Target: MADF domain-containing protein from Aphididae (possibly one domain of it), MKFIHLYEIHEVLWNTIVPEYKNKHARQIALEKICNEMAIENFGVNEAKAKINNMRSAYCQEVKKLIASKHSETGTDSIYKPTVPWFNLMDSFPKSHVI
Starting binder, a 92-residue minibinder: SEEEEQREIDREIEELERLFEDLVEENENGEVDDEEFIERLAPLEFRVAMIFRRLIRRGELGSPSGRRLLRVFRRIERHYLRGERRLAEENQ

Here is the predicted structure of the unmutated complex.
Amino acid sequence: MKFIHLYEIHEVLWNTIVPEYKNKHARQIALEKICNEMAIENFGVNEAKAKINNMRSAYCQEVKKLIASKHSETGTDSIYKPTVPWFNLMDSFPKSHVI
Amino acid sequence: SEEEEQREIDREIEELERLFEDLVEENENGEVDDEEFIERLAPLEFRVAMIFRRLIRRGELGSPSGRRLLRVFRRIERHYLRGERRLAEENQ
């Protein structure tokens, strides 16, 4: 998905160890750049923020399902498989920026 | 080593708790408004989720570290929902 890829590029929005993470202006600039690259009518910074929130919610729900599956200790035959396509992409974020 | 990775996981959980608690205090003191609060909570929750995946891969979700992380996750999610509710009410 194009938005998730752009989000990954702008580390200030998700990487809590970069100094700019606490910088509201830097985050605003990154969001504006994403909107420009998306080039979708009526897709501005508020829409980008809403999409990030929706991604967080969907991701957290998938994590909750995984936790419920493993917490029962029933093994793999009852394992819920993640259905959100970008879920595996989110898993790659820390590895691509660890040096 | 496996023990060294476990200690790194525990240090990361502690760091996330500290960042979260500091952010909550900043918001309660008025230093960070609700909009910025929500913006800064999301990456913390992503990091929490990443540690969950590490613990699941290690078979350690039920460990003391896993239970601690679950409490942090639930707390962050609660504050996220309350923050969203406050923002929605302000914009009404």

Both the structures and the effects on binding described here are computed by a structure prediction model, not measured, and real binding may differ.

Would Leu61→Met, in the binder's loop between helices 2 and 3, help or hurt the interaction with the target?

Result: Neither, really; predicted binding stays level with the starting design, which remains the baseline. Leu61 packs against the target's Ile67 and Lys70, while Met61 keeps only Ile67. Nearby, the binder's Ile56 picks up Ile67, and Phe73 lets go of Cys60. Both side chains are greasy and similar in size, which probably explains why the swap matters so little.

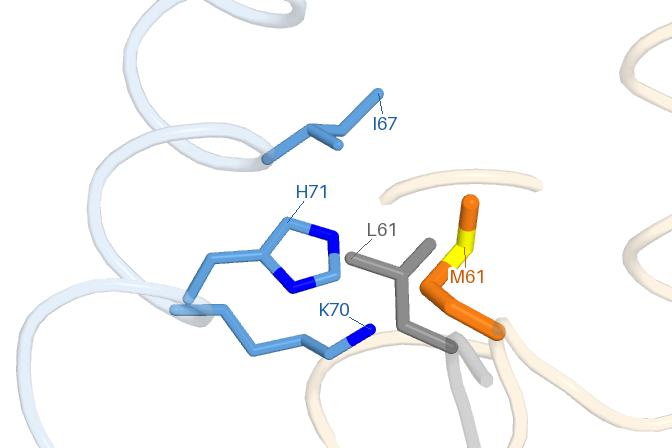
Close-up of Leu61→Met, with the old side chain in gray, the new one in orange and the target's Ile67, Lys70 and His71 in blue. Only one of the repeated predictions is pictured each time, with dashes for its possible hydrogen bonds; some don't hold up in repeat predictions, and the text doesn't count them.

When comparing with the baseline, does the Glu45→Arg version, changed in the binder's helix 2, have improved binding to the target?

Result: Yes, binding is predicted to improve, and Arg45 is carried forward into the baseline. This is surprising from the contacts at the site itself. Glu45 packs on the target's Arg56 and Cys60 and forms a salt bridge with Arg56; Arg45 loses all of that and sits near Lys64, another positive charge. Elsewhere, the binder's Phe46 gains Trp14 and Phe93, and Ala49 gains Cys60. Those greasy contacts may contribute, but the local chemistry does not explain the gain.

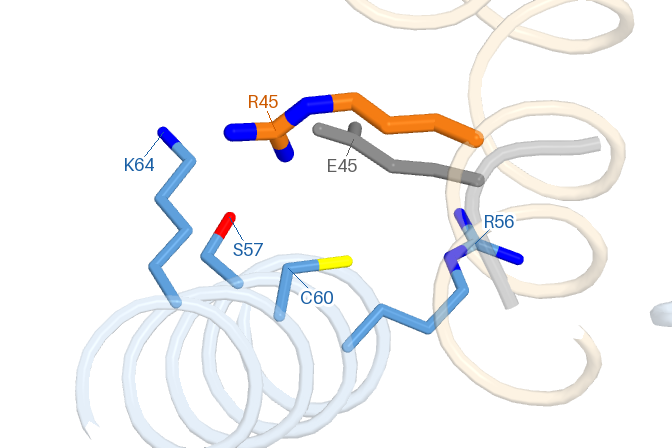
Close-up of Glu45→Arg with the target's Arg56, Ser57, Cys60 and Lys64.

Sorry for the plain wording, but after Glu8→Tyr/Glu12→Asp/Ala49→Val, two changes in helix 1 and one in helix 2, is binding to the target going down?

Result: Yes, it is predicted to go down, so the baseline stays as it is. The contacts hardly show why. Tyr8 only grazes the target's Ile99, and Asp12 has no more than a slight touch on His97, where Glu12 lightly met His97 and Val98. Val49 keeps the same partners as Ala49: Tyr59, Cys60 and Val63. The extra bulk of valine in a contact already made is one possible cause, but the three changes came together and none can be singled out.

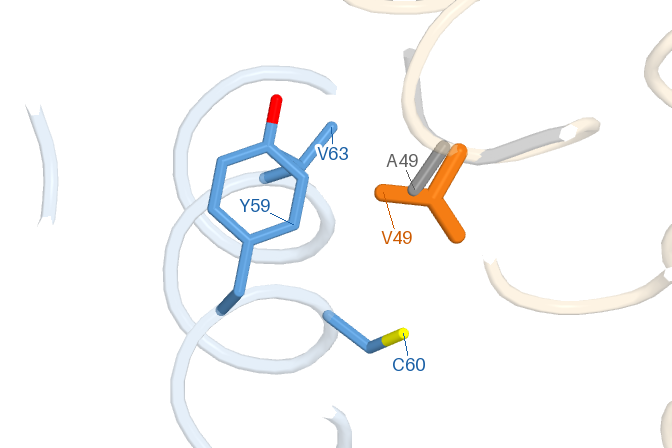
Close-up of Ala49→Val with the target's Tyr59, Cys60 and Val63.

Should Met50→Phe, in the middle of helix 2, be avoided?

Result: Yes, in this baseline; predicted binding drops, and Met50 is kept. Met50 packs on the target's Tyr59. Phe50 turns instead to Asp91, Pro94 and Lys95, and the binder's Arg57 comes close to Lys95, which carries the same charge. A likely reason is that the greasy ring gives up an aromatic partner for a patch that includes two charged residues.

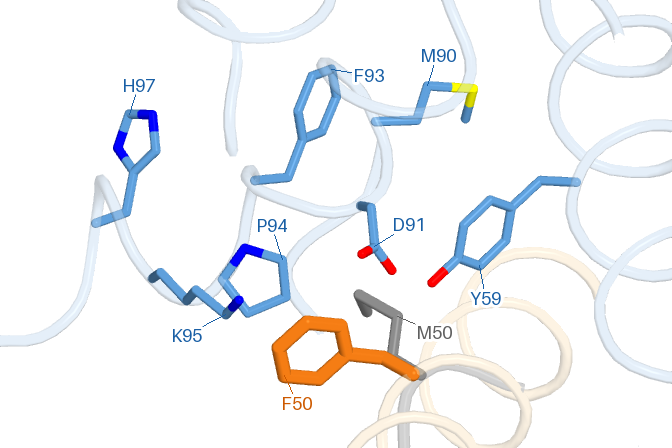
Close-up of Met50→Phe with the target's Tyr59, Met90, Asp91, Phe93, Pro94, Lys95 and His97.

Would Ala42→Val, near the start of helix 2, help or hurt the interaction with the target?

Result: Hurt, and badly; binding is predicted to fall a long way, and the baseline keeps Ala42. Ala42 makes only light contact with the target's Arg56. For Val42, the model offers no placement it can be trusted on, so there are no new contacts to read. Valine is bulkier than alanine, and the space here may be too tight for it, though that is an inference from size alone.

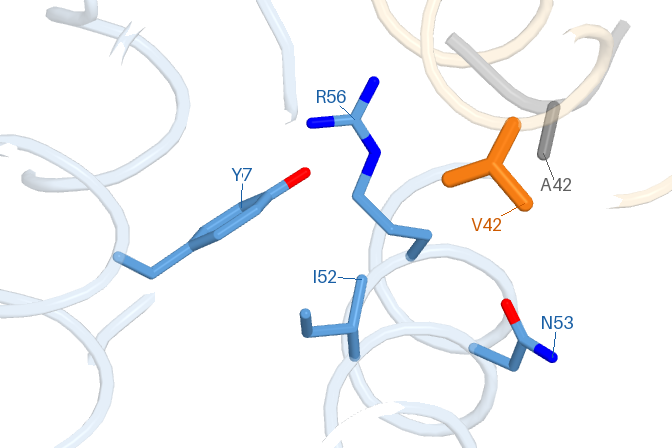
Close-up of Ala42→Val with the target's Tyr7, Ile52, Asn53 and Arg56.

Set beside the baseline, does the version with Phe46→Leu, in helix 2, have improved binding to the target?

Result: No, predicted binding is on a par, and Phe46 stays in the baseline. Phe46 packs on the target's Trp14, Arg56, Tyr59, Met90 and Phe93. The smaller Leu46 keeps Arg56, Tyr59 and Met90 but loses the other two. In partial exchange, the binder's Ala42 gains Arg56 and Met50 gains Met90. Leucine is still greasy, which may be enough for the core of this contact.

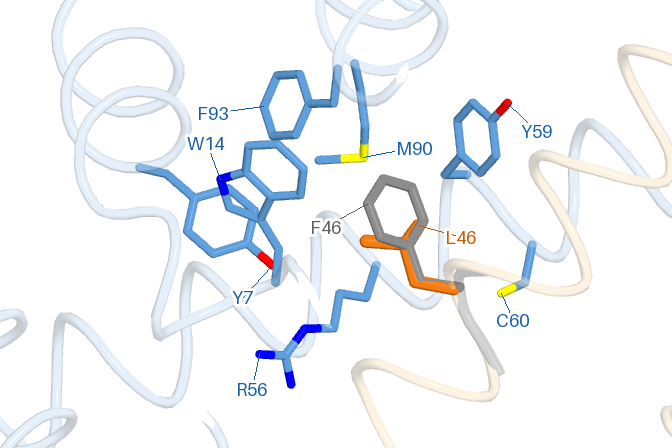
Close-up of Phe46→Leu with the target's Tyr7, Trp14, Arg56, Tyr59, Cys60, Met90 and Phe93.

After Glu15→His/Phe46→Leu/Ile56→Leu, one change in helix 1 and two in helix 2, is binding to the target going down?

Result: No, it is predicted to go up instead, and all three changes are carried forward. His15 packs on the target's Ile17, where Glu15 had no lasting contact. Leu56 keeps Ile56's contact with Leu66 and adds Ile67 and Lys70. Leu46 holds Arg56 and Tyr59, while the binder's Met50 gains Met90 and Phe93. Since Phe46→Leu alone was level against this same baseline, the gain probably needs His15, Leu56 or the combination, but nothing here separates them.

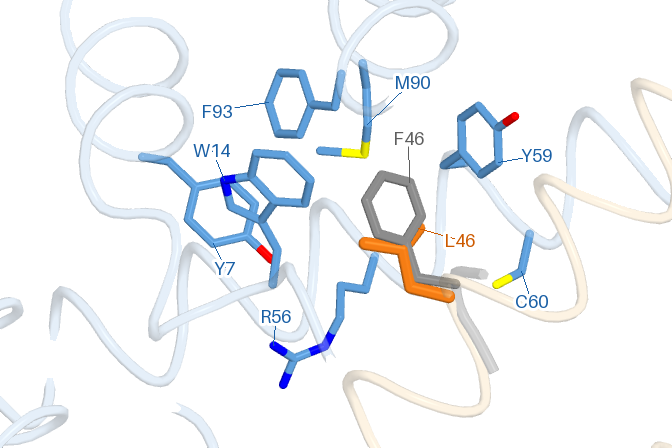
Close-up of Phe46→Leu, from the version with three changes, with the target's Tyr7, Trp14, Arg56, Tyr59, Cys60, Met90 and Phe93.

Should Arg57→Met, towards the end of helix 2, be avoided?

Result: Yes, predicted binding drops, and Arg57 remains. Arg57 forms a salt bridge with the target's Asp91, although it also lies near the like-charged Lys95. Met57 has no lasting contact with the target. The binder's Arg53 now packs on Phe87 and Asp91, yet this does not make up the difference. The lost charge pairing is the likely reason, and it seems to outweigh any relief from Lys95.

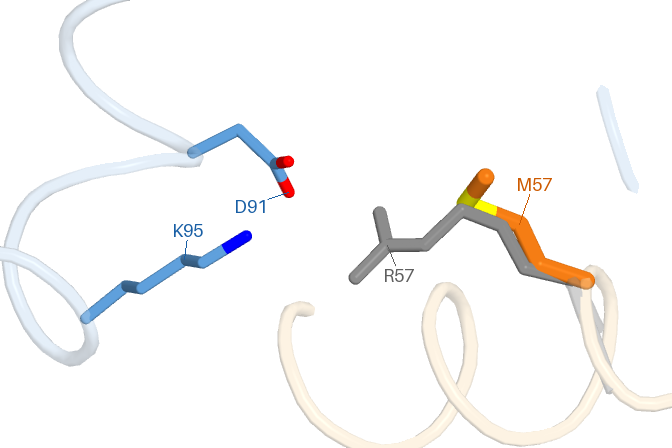
Close-up of Arg57→Met with the target's Asp91 and Lys95.

Would Arg40→Lys, in the first part of helix 2, help or hurt the interaction with the target?

Result: Hurt; binding is predicted to weaken, so the baseline keeps Arg40. At this position the binder's backbone hydrogen-bonds to the target's Tyr21, and the Arg40 side chain packs on Tyr21 and Lys22. With Lys40, both contacts with Tyr21 go. The lysine side chain hydrogen-bonds to the backbone of Lys22 and packs on Lys22 and Arg27, but it also brings its charge close to Arg27. Losing Tyr21 while nearing another positive charge may account for the drop.

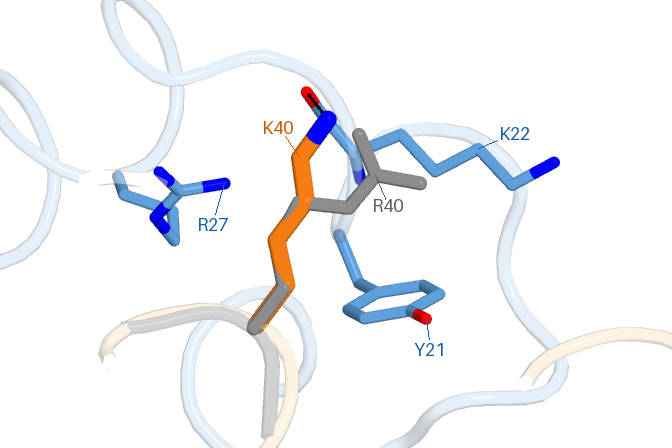
Close-up of Arg40→Lys with the target's Tyr21, Lys22 and Arg27.

Compared with the baseline, does the Glu39→Lys version, changed near the start of helix 2, have improved binding to the target?

Result: No, binding is predicted to decline sharply, and Glu39 stays. Glu39 forms salt bridges with both Arg27 and Lys49 of the target. Lys39 reverses the charge, loses both bridges and sits close to Lys49. The binder's Pro43 gains Trp14 and Glu36 gains Lys24, but neither rescues the prediction. Repulsion in place of attraction is the simplest explanation.

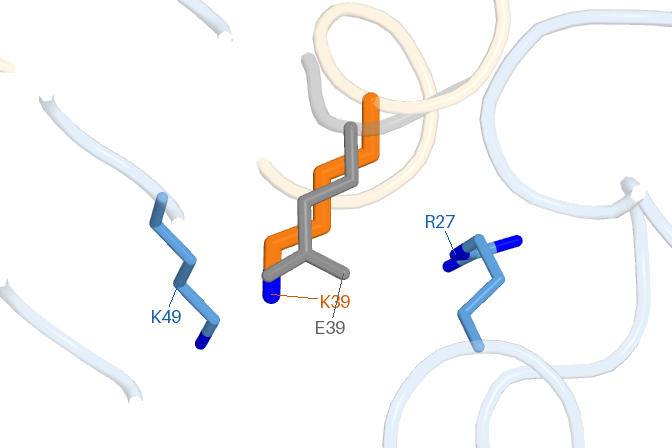
Close-up of Glu39→Lys with the target's Arg27 and Lys49.

A simple question again: after Leu46→Asp, in helix 2, is binding to the target going down?

Result: Yes, and by a large margin in the prediction; Leu46 is retained. Leu46 packs on the target's Arg56 and Tyr59. Asp46 stays on Arg56 and even forms a salt bridge with it, but it leaves Tyr59. The binder's Ala49 also loses Cys60, and Met50 loses Phe93. A charged side chain probably suits this greasy spot poorly, and one new salt bridge does not repay the lost packing.

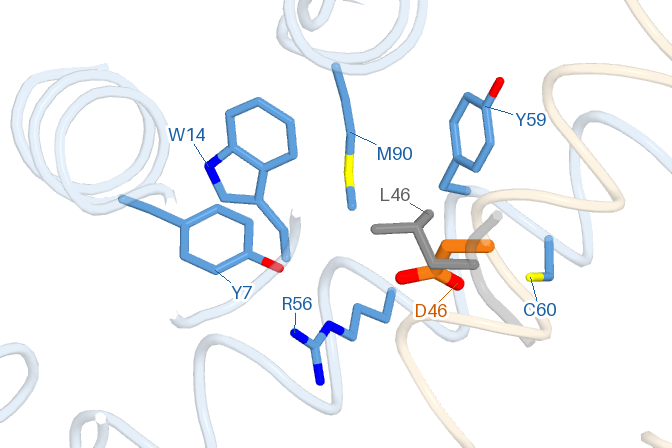
Close-up of Leu46→Asp with the target's Tyr7, Trp14, Arg56, Tyr59, Cys60 and Met90.

Should Met50→Phe be avoided now that the baseline carries His15, Leu46 and Leu56?

Result: No, it is predicted to boost binding this time, and Phe50 is carried forward. Met50 packs on the target's Tyr59, Met90, Phe93 and Pro94. Phe50 keeps all four and adds Trp14. The binder's Arg47 side chain also gains a hydrogen bond to the backbone of Ile99. In the earlier baseline the same change lost Tyr59; here the ring stays among greasy and aromatic neighbors, which probably suits it. Which of the three earlier changes allows this is not known.

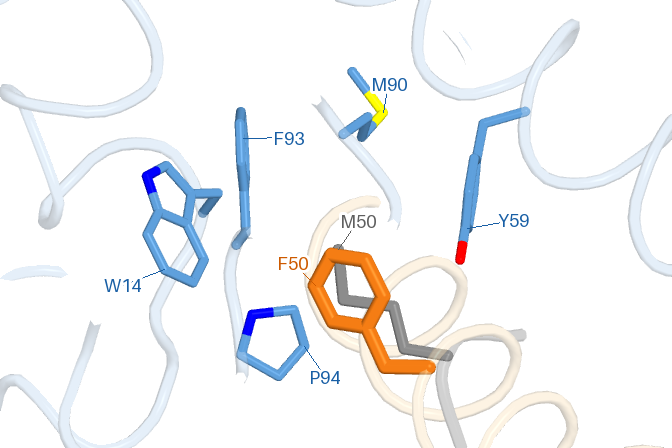
Close-up of Met50→Phe with the target's Trp14, Tyr59, Met90, Phe93 and Pro94.

Would Leu44→Gln/Arg47→Asn/Phe50→Ile, all in helix 2, help or hurt the interaction with the target?

Result: Hurt; predicted binding drops, and the baseline is unchanged. Gln44 trades Leu44's packing on the target's Thr16 for a hydrogen bond to Tyr21. Asn47 loses Arg47's hydrogen bonds to Thr16 and to the backbone of Ile99, making one to the backbone of Trp14 instead. Ile50 keeps Tyr59 and Pro94 but loses Trp14, Met90 and Phe93. The loss of aromatic packing at 50 is a plausible cause, though the changes cannot be told apart.

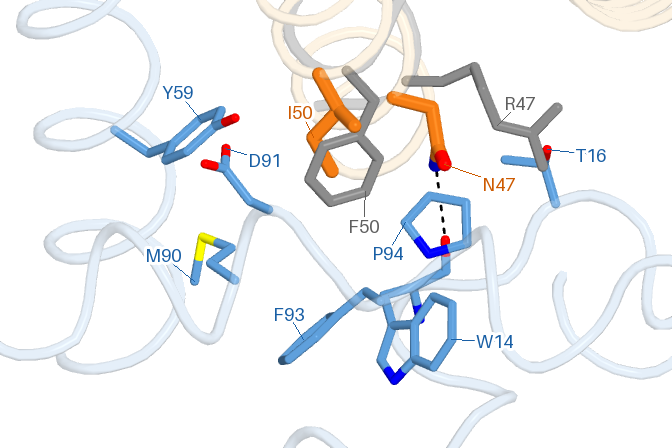
Close-up of Phe50→Ile and Arg47→Asn with the target's Trp14, Thr16, Tyr59, Met90, Asp91, Phe93 and Pro94.

When put against the baseline, does the His15→Leu/Leu46→Tyr/Ala49→Tyr version, with one change in helix 1 and two in helix 2, have improved binding to the target?

Result: No, binding is predicted to decline steeply, and none of the three is kept. Leu15 has only a faint contact with the target's Ile17, on which His15 packs. Tyr46 actually gains partners, adding Met90 and Pro94 to Arg56 and Tyr59, with a hydrogen bond to the backbone of Met90. Tyr49 drops Tyr59 and takes up Cys60 and Lys64 beside Val63. Two large rings may crowd this face of the helix, but the contact changes alone do not settle it.

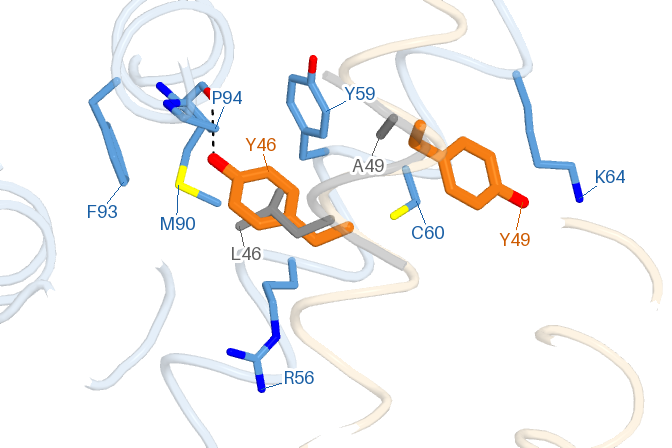
Close-up of Leu46→Tyr and Ala49→Tyr with the target's Arg56, Tyr59, Cys60, Lys64, Met90, Phe93 and Pro94.

After Glu12→Ser, in helix 1, is binding to the target going down?

Result: No, it is predicted to stay level, and the baseline keeps Glu12. Glu12 packs on the target's Ile99; Ser12 is too short to hold a lasting contact. The hydrogen bond from the binder's Arg47 to the backbone of Ile99 disappears as well. That the prediction barely reacts suggests these contacts with Ile99 add little.

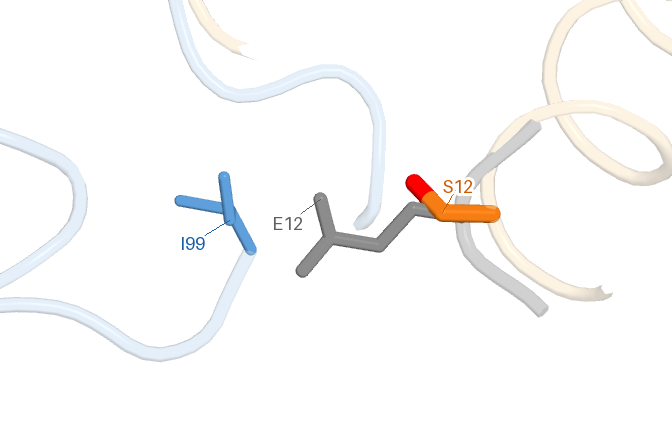
Close-up of Glu12→Ser with the target's Ile99.

Should Glu39→Trp, near the start of helix 2, be avoided?

Result: Yes, predicted binding drops heavily, and Glu39 is kept. Trp39 still packs on the target's Arg27 and Lys49 and adds Ile52, but it cannot form the two salt bridges that Glu39 makes. The contacts with Ile99 vanish too, though their loss was harmless in the previous step. The negative charge, rather than mere contact, seems to be what counts beside Arg27 and Lys49.

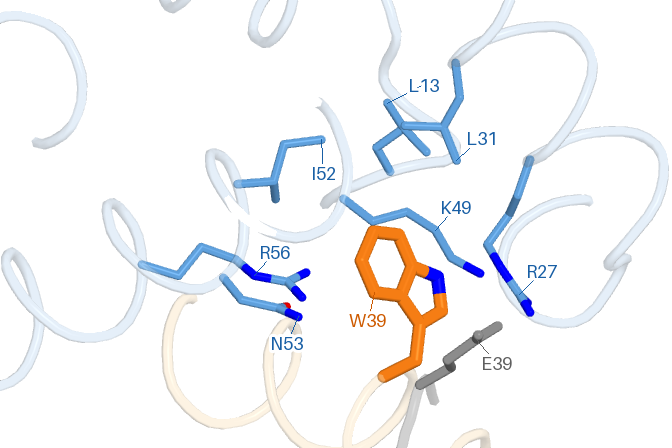
Close-up of Glu39→Trp with the target's Leu13, Arg27, Leu31, Lys49, Ile52, Asn53 and Arg56.

Would Leu19→Phe/Arg45→Tyr/Leu46→Glu, one change in helix 1 and two in helix 2, help or hurt the interaction with the target?

Result: Hurt, and strongly so in the prediction; the baseline stands. Phe19 moves from the target's Thr16 to Tyr21 and Lys22. Tyr45 packs on Cys60, which Arg45 only brushes. Glu46 gains a salt bridge with Arg56, a hydrogen bond to Tyr7 and packing on Met90, but loses Tyr59. The pattern recalls Asp46, so an acid at 46 is a reasonable suspect, though the other two changes may share the blame.

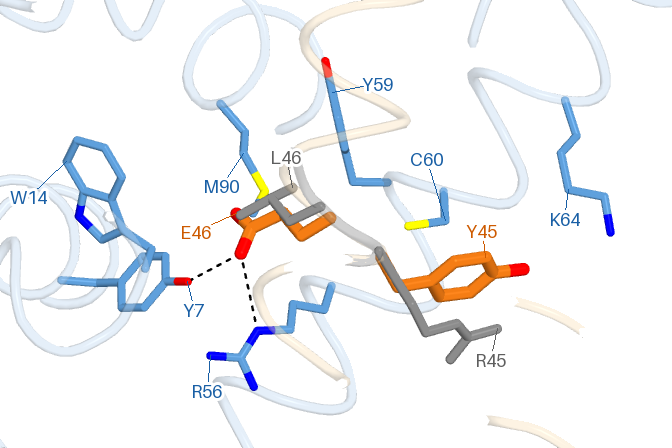
Close-up of Leu46→Glu and Arg45→Tyr with the target's Tyr7, Trp14, Arg56, Tyr59, Cys60, Lys64 and Met90.

Compared with the baseline, does the Leu44→Met version, changed in helix 2, have improved binding to the target?

Result: No, predicted binding is on a par, and Leu44 remains. Leu44 packs on the target's Thr16, while Met44 makes only light contact with Thr16 and Tyr21. Both contacts with Ile99, from the binder's Glu12 and Arg47, are lost once more. Two greasy side chains of similar size appear interchangeable here.

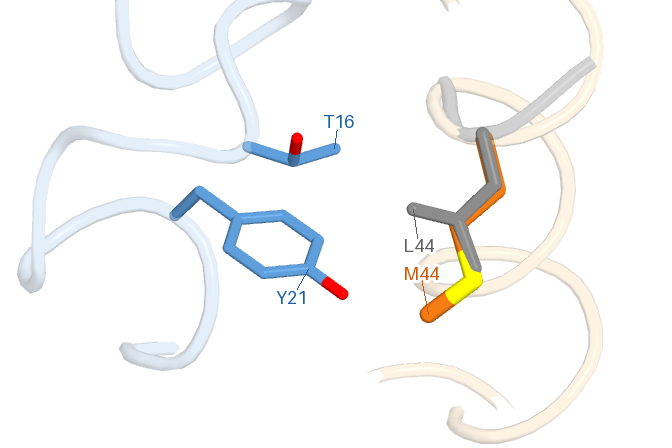
Close-up of Leu44→Met with the target's Thr16 and Tyr21.

The best design overall is therefore the baseline that gained Phe50. It differs from the start by Glu15→His, Glu45→Arg, Phe46→Leu, Met50→Phe and Ile56→Leu, and its binding is predicted to be far better than the starting design's.
Final binder: SEEEEQREIDREIEHLERLFEDLVEENENGEVDDEEFIERLAPLRLRVAFIFRRLLRRGELGSPSGRRLLRVFRRIERHYLRGERRLAEENQ

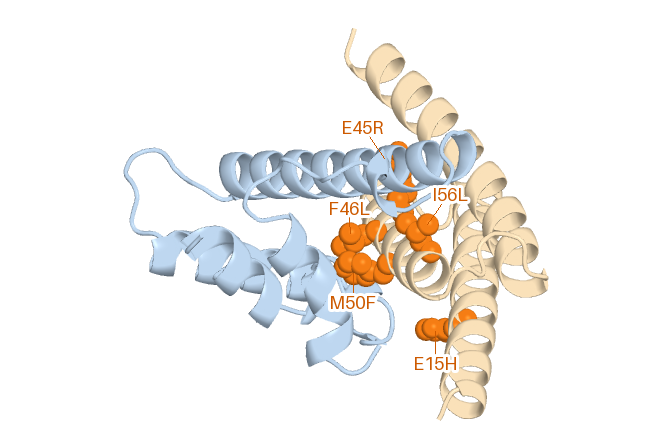
The whole final complex, with the target in pale blue, the binder in pale orange and the side chains that differ from the start as orange spheres.

What does this target want from a binder? The predictions favor a second helix that combines a greasy center with well-placed charges. At 39 they favor an acid facing the target's Arg27 and Lys49; a positive charge or a neutral ring there costs a great deal. At 57 they favor arginine, paired with Asp91, and at 40 arginine over lysine, next to Tyr21 and Lys22.

In the center, position 46 wants a greasy side chain against Arg56 and Tyr59: leucine and phenylalanine are level in the one direct comparison, while aspartate is strongly disfavored. Position 50 favors phenylalanine among Trp14, Tyr59, Met90, Phe93 and Pro94, but only in the later baseline, so the surroundings matter. Position 42 should stay small, and probably 49 too, although larger residues at 49 were only tried alongside other changes. Arginine at 45 is favored over glutamate for reasons the contacts leave unclear. Histidine at 15 and leucine at 56 belong to a combination that gained, without separate proof for either.

Other places are forgiving: methionine does as well as leucine at 44 and 61, and serine does as well as glutamate at 12. The main things to avoid are positive charge beside Arg27 and Lys49, acids in the greasy center, and extra bulk at 42.